The starting design is an antibody Fv that finds no dependable modelled position on its target, a bacterial ribosome-associated protein of the HPF/RaiA family. All structures and binding effects here are computed, not measured, and may be mistaken. Numbering runs sequentially along each chain, not by an antibody scheme.

Target sequence: MKVQINTDNHVQHDESLTRHVESAVASALDRFGDQVTRVEVHVRDKNGGKTGGNDKHCMMEARLEGLPPMTASEDADSVASAVSGAARKLQRVLDHALGRLTH

Starting design: VH: QVQLVQSGAEVKKPGASVKVSCKASGYTFINSIIHWVRQAPGQGLEWMGRILTNIDDTKYAPRLQDRVTMTRDTSTSTVYMELSSLRSEDTAVYYCARLVKSWKSNKTYWGQGTTVTVSS VL: DVVMTQSPLSLPVTLGQPASISCKSSQSLVKKKYSDDLNWFQQRPGQSPRRLIYEASERASGVPDRFSGSGSGTDFTLKISRVEAEDVGVYYCMQKSHPYITFGQGTRLEIK

The first replacement is heavy-chain Asn54Arg in CDR-H2, where the uncertain pose leaves the asparagine without assignable contacts. Predicted binding improves greatly, and this variant becomes the current lead. Arg54 hydrogen-bonds to target Gln35 and the Arg31 backbone, and rests against Phe32, Gln35 and Leu98. Its long stem and polar tip probably provide an anchor beyond asparagine's reach.

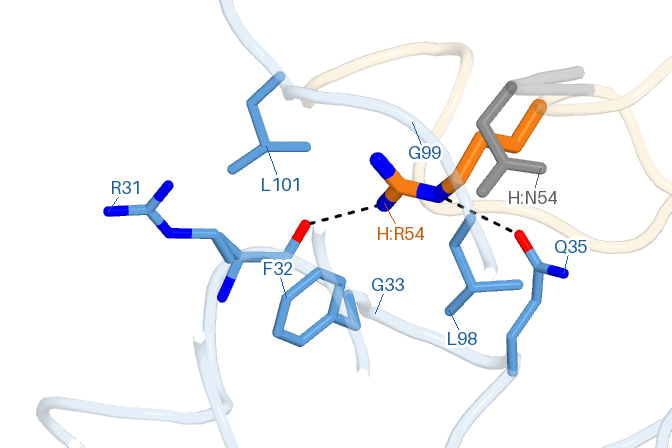
Heavy-chain Asn54Arg near target Arg31, Phe32, Gln35 and Leu98, with the old side chain gray, the new one orange and target residues blue. Each close-up shows one of several predicted models, with close polar atoms joined by dashes; the description keeps to bonds found in a majority of the models.

Heavy-chain Asn31Gln lengthens a CDR-H1 residue that lies against target Gly33 and shares a backbone hydrogen bond with Asp34. The variant's modelled binding parallels that of the current lead, which is kept. Gln31 retains both contacts and bonds to the target Asp30 backbone, but heavy-chain Arg54 loses its bond to target Gln35. Gains and losses appear to cancel.

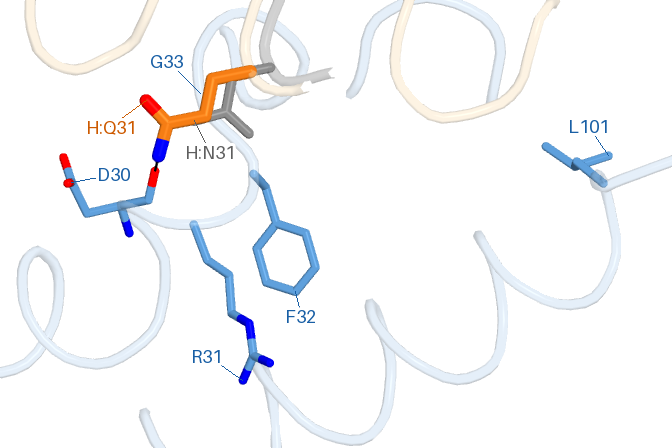
Heavy-chain Asn31Gln beside target Asp30, Arg31, Phe32 and Gly33.

Heavy-chain Trp103Leu alters CDR-H3. The tryptophan nestles among target Val25, Ala26 and Leu29 on a helix, Val3, Arg38 and Val39 on strands, and Val36 on a loop, while its backbone pairs with those of Lys2, Val36 and Thr37. Where this replacement is made, predicted affinity falls steeply, and no reliable pose remains. Leucine is hydrophobic too, so the likely shortfall is size and shape: it cannot span this pocket as the broad indole ring does.

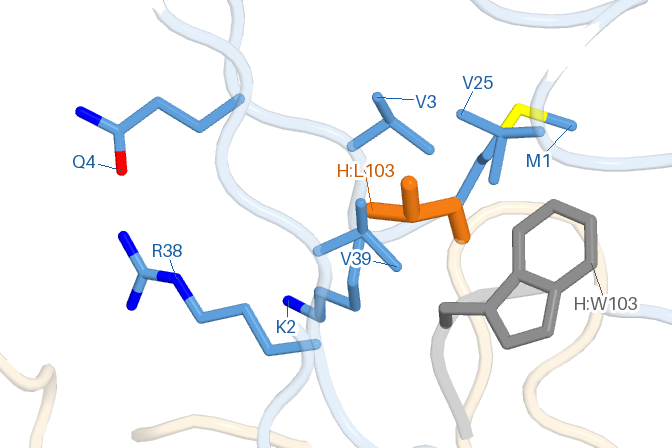
Heavy-chain Trp103Leu, laid onto the earlier design's pose, with target Val3, Val25, Arg38 and Val39.

Consider light-chain Tyr54Gln, at a framework position that only grazes target Lys2. It tends to worsen computed binding and is dropped. Glutamine grazes the same lysine, so the contacts do not explain the decline.

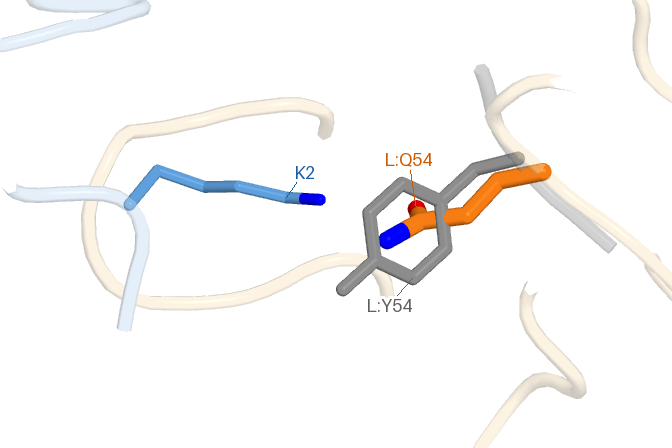
Light-chain Tyr54Gln next to target Lys2.

Heavy-chain Arg50Tyr replaces a CDR-H2 residue that forms a salt bridge with Glu65 in a target loop. In predicted binding, the variant underperforms the current lead by a wide margin. The complex no longer settles into a trustworthy arrangement, plausibly because a stiff, neutral ring supplies neither arginine's charge nor its geometry.

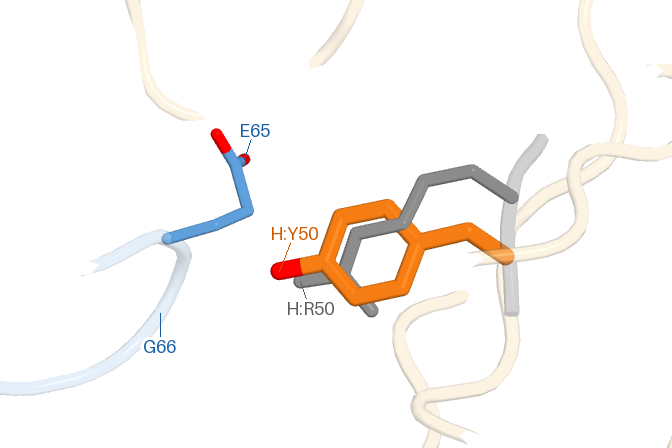
Heavy-chain Arg50Tyr with target Glu65 and Gly66.

Heavy-chain Arg50Lys offers the same target Glu65 a different positive partner. With this replacement, expected affinity slips, so arginine stays. Lysine keeps the salt bridge, but heavy-chain Arg54 loses its contact with target Phe32 and its bond to Gln35, and heavy-chain Ile55 leaves target Leu98. Charge alone seems insufficient, and arginine's longer, forked side chain may also position the surrounding loop.

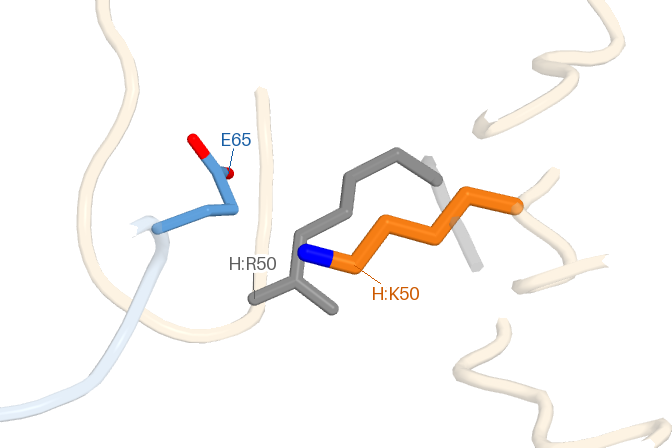
Heavy-chain Arg50Lys facing target Glu65.

Consider heavy-chain Ile34Leu and Leu52Asn together. Ile34 in CDR-H1 has no lasting target contact, while Leu52 in CDR-H2 leans on target Glu65. The pair tends to improve predicted binding, and both replacements enter the current lead. Leu34 also stays off the target, whereas Asn52 hydrogen-bonds to target Gln35 and the Glu65 backbone. Nearby, the heavy-chain Ile30 backbone gains a bond to target Gln35, and heavy-chain Arg54 releases the target Arg31 backbone. An amide plausibly suits these polar loops better than leucine, though the two replacements' contributions cannot be separated.

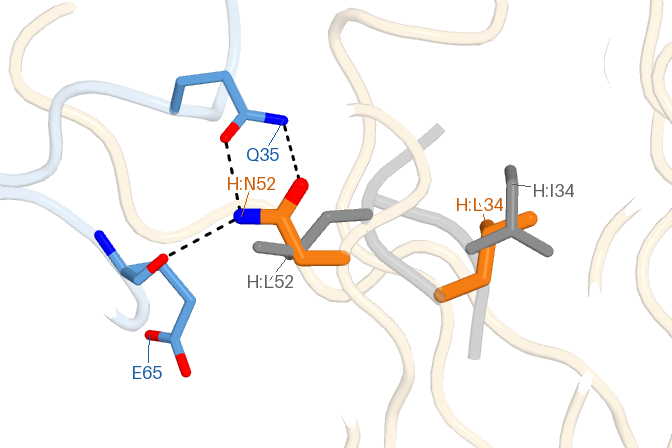
Heavy-chain Leu52Asn and Ile34Leu with target Gln35 and Glu65.

Light-chain Glu58Lys reverses a charge in CDR-L2, at a position with no persistent target contact. The variant's computed binding is about level with the current lead's, and it is not adopted. Lysine finds no steady partner either, suggesting that the position lies outside the working interface.

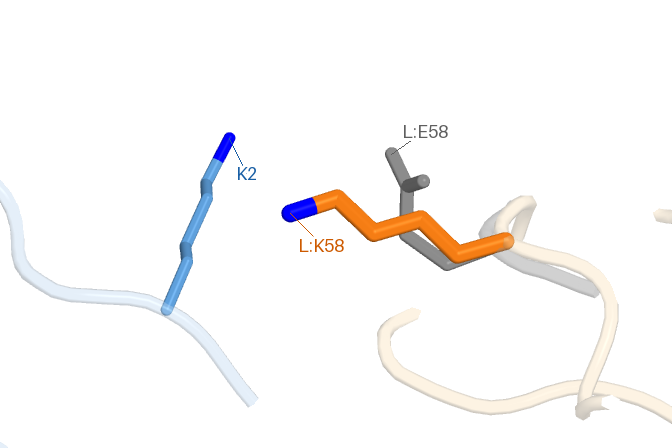
Light-chain Glu58Lys shown with target Lys2.

The next variant combines heavy-chain Asn31Gln and Val100Ile. Asn31 now touches target Phe32 and Gly33 and keeps its backbone bond with Asp34, while Val100 in CDR-H3 sits against that aspartate. Where both are replaced, predicted affinity drops. Gln31 trades target Phe32 for Arg31, and Ile100 leaves Asp34 and merely brushes Thr37. New contacts elsewhere, including a salt bridge from heavy-chain Arg54 to target Asp95, do not compensate. The fit around the Asp34 loop may suffer, but neither replacement is isolated on this lead.

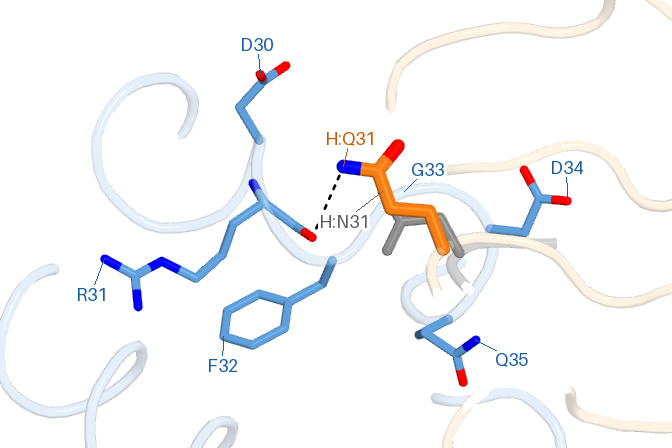
Heavy-chain Asn31Gln along the target stretch from Asp30 to Gln35.

Consider heavy-chain Asn52Ser, which shortens the residue linking target Gln35 and the Glu65 backbone. It tends to weaken modelled binding, and asparagine is retained. Serine still bonds to Gln35 but not to Glu65, and neighbouring contacts reshuffle. Asparagine's advantage is probably that it reaches both target loops at once.

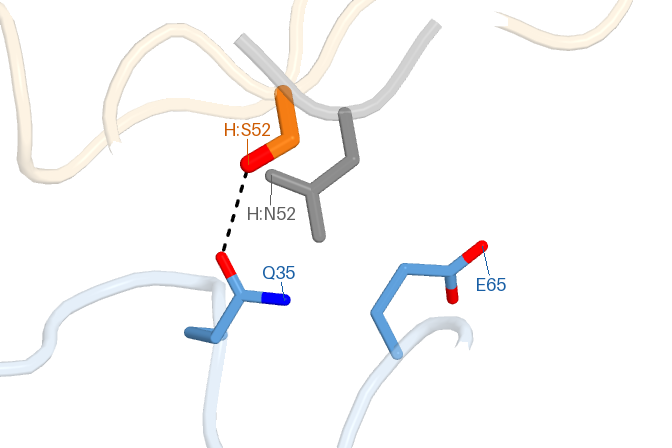
Heavy-chain Asn52Ser near target Gln35 and Glu65.

Heavy-chain Asn31Gln is now paired with heavy-chain Ser105Thr. Asn31 meets target Phe32, Gly33 and Asp34, whereas Ser105 in CDR-H3 has no regular target partner. This variant's predicted binding underperforms that of the current lead. Gln31 bonds to the backbones of target Asp30 and Arg31 but again gives up Phe32, and Thr105 remains unengaged. The cause could lie with either replacement, and the added hydrogen bonds evidently do not guarantee a better fit.

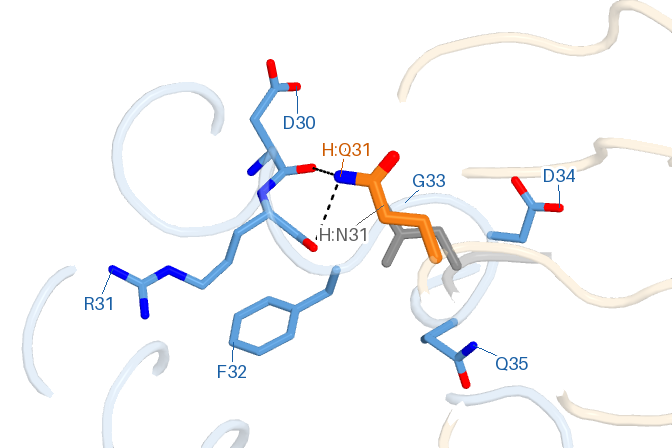
Heavy-chain Asn31Gln with target Asp30, Arg31, Phe32, Gly33 and Asp34.

Light-chain Lys31Asp puts an acid in CDR-L1, where the lysine makes no sustained contact with the target. Where it is made, computed affinity is roughly preserved, and the current lead stands. Asp31 forms a salt bridge with Arg63 on a target strand. The pairing may only just repay the cost of drawing both charges away from water.

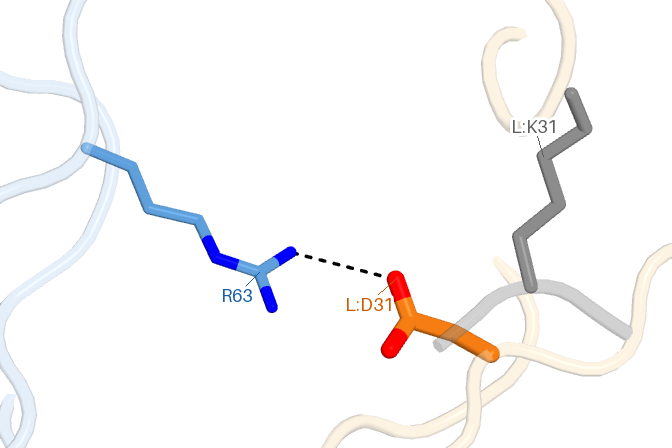
Light-chain Lys31Asp beside target Arg63.

Consider heavy-chain Arg50Lys with Trp103Tyr, which changes both the partner of target Glu65 and the occupant of the hydrophobic pocket. The combination tends to worsen predicted binding. Lys50 holds the salt bridge but no longer lies snugly against Glu65. Tyr103 preserves the backbone pairing and adds a bond to the target Asp30 backbone, yet loses Met1, Val3 and Ala26. A single ring seems to fill the pocket only partly, but Arg50Lys alone is unfavourable on an earlier lead, so tyrosine's own cost is uncertain.

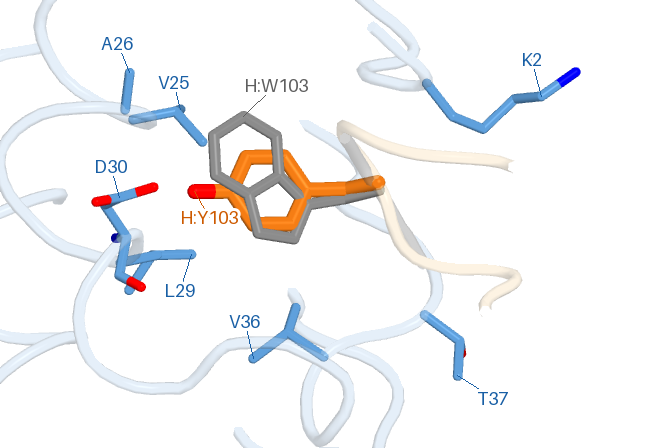
Heavy-chain Trp103Tyr among target Val25, Ala26, Leu29, Asp30 and Val36.

Heavy-chain Arg98Tyr replaces the CDR-H3 arginine that forms a salt bridge with target Asp34. The variant's modelled binding falls far short of the current lead's. Tyrosine touches Asp34 and hydrogen-bonds to it, and heavy-chain Ser102 gains a bond to it as well. These neutral contacts apparently cannot stand in for a positive charge beside the carboxylate.

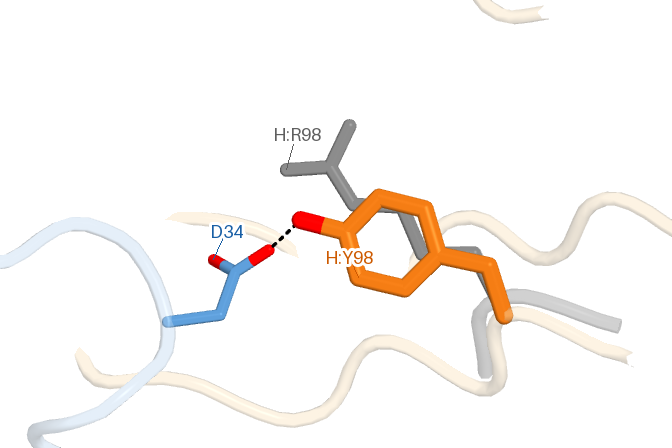
Heavy-chain Arg98Tyr next to target Asp34.

Heavy-chain Asn52Tyr puts an aromatic ring in place of the amide bonded to target Gln35 and the Glu65 backbone. With this replacement, predicted affinity drops sharply. No credible pose emerges, so new contacts cannot be read. Taken with the serine variant, this suggests a space that accommodates asparagine well but is too tight for tyrosine.

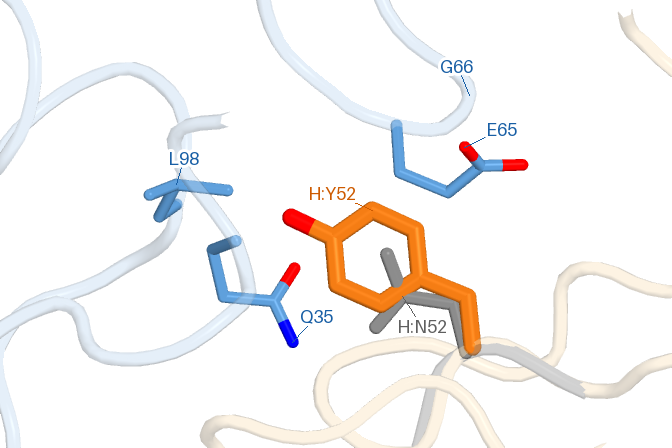
Heavy-chain Asn52Tyr, laid onto the earlier design's pose, with target Gln35, Glu65, Gly66 and Leu98.

Consider heavy-chain Asn106Arg, at a CDR-H3 position without a stable target contact. It tends to reduce expected binding and is set aside. Arg106 only skims target Met1, and despite some gains elsewhere, heavy-chain Trp103 loses its backbone bonds with target Lys2 and Val36. The larger, charged side chain may pull the loop out of alignment.

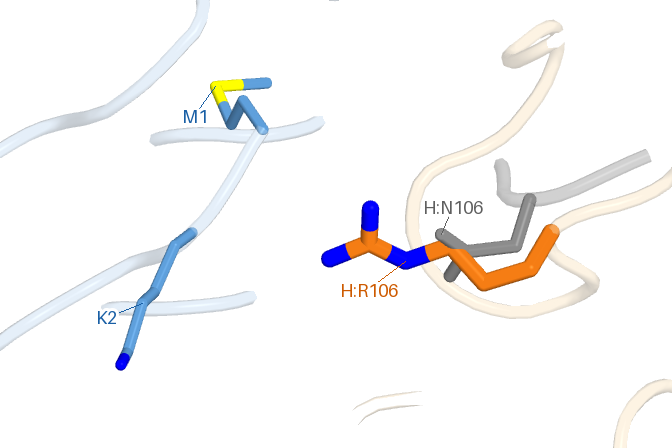
Heavy-chain Asn106Arg, with the old binder laid onto the new pose, near target Met1 and Lys2.

Heavy-chain Lys101Asp reverses a CDR-H3 charge that sits close to target Lys2 and Arg38, both also positive. The variant's predicted binding outperforms that of the current lead, and the replacement is carried forward. Asp101 forms salt bridges with both residues. Turning repulsion into attraction probably outweighs the contacts that heavy-chain Ile30 and Arg54 lose with target Leu101.

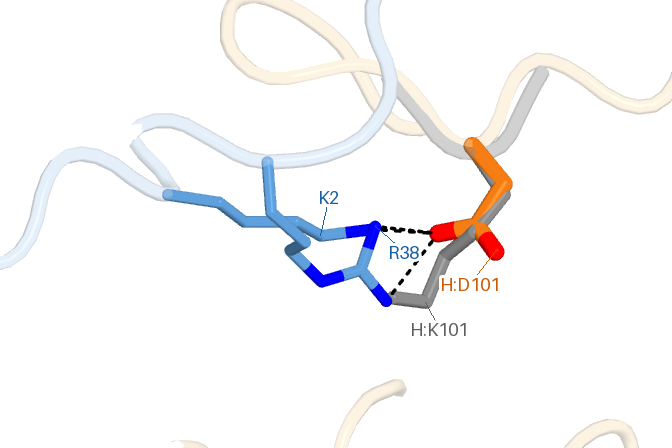
Heavy-chain Lys101Asp with target Lys2 and Arg38.

The best design overall carries heavy-chain Ile34Leu, Leu52Asn, Asn54Arg and Lys101Asp, with the light chain unchanged. It is predicted to bind far better than the starting design, although confidence in its modelled interface is only moderate.

Final design: VH: QVQLVQSGAEVKKPGASVKVSCKASGYTFINSILHWVRQAPGQGLEWMGRINTRIDDTKYAPRLQDRVTMTRDTSTSTVYMELSSLRSEDTAVYYCARLVDSWKSNKTYWGQGTTVTVSS VL: DVVMTQSPLSLPVTLGQPASISCKSSQSLVKKKYSDDLNWFQQRPGQSPRRLIYEASERASGVPDRFSGSGSGTDFTLKISRVEAEDVGVYYCMQKSHPYITFGQGTRLEIK

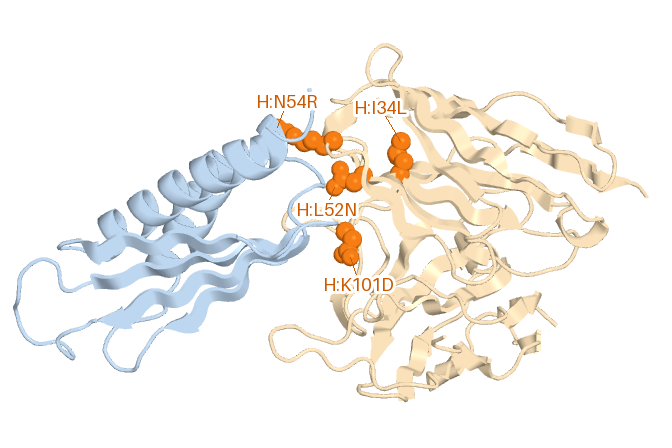
The whole final complex, with the target pale blue, the binder pale orange and the side chains that differ from the start as orange spheres.

For this target, the predictions favour a hydrophobic anchor surrounded by matched charges. The anchor is heavy-chain Trp103, whose large ring lies between the target's helix and strands while its backbone pairs with the target's. Around it, the preferred residues are heavy-chain Arg98 opposite target Asp34, heavy-chain Arg50 opposite target Glu65, and heavy-chain Asp101 opposite target Lys2 and Arg38. In CDR-H2, they favour a compact amide at position 52 to join the Gln35 and Glu65 loops, and a long arginine at 54 to lie along target Gln35 and Leu98.

Further modelled salt bridges link heavy-chain Lys104 to target Asp30, light-chain Lys33 to target Glu40 and Glu61, and light-chain Asp37 and Glu55 to target Arg38, though no variant tests them. Light-chain Tyr54, beside target Lys2, is preferred over glutamine.

The predictions argue against shrinking the anchor to leucine, placing tyrosine at heavy-chain 50, 52 or 98, or introducing arginine at heavy-chain 106. Even the mild exchanges to lysine at heavy-chain 50 and serine at 52 carry a computed cost. Adding polar contacts at heavy-chain or light-chain position 31 brings no predicted gain, whereas relieving a clash of like charges beside the anchor does.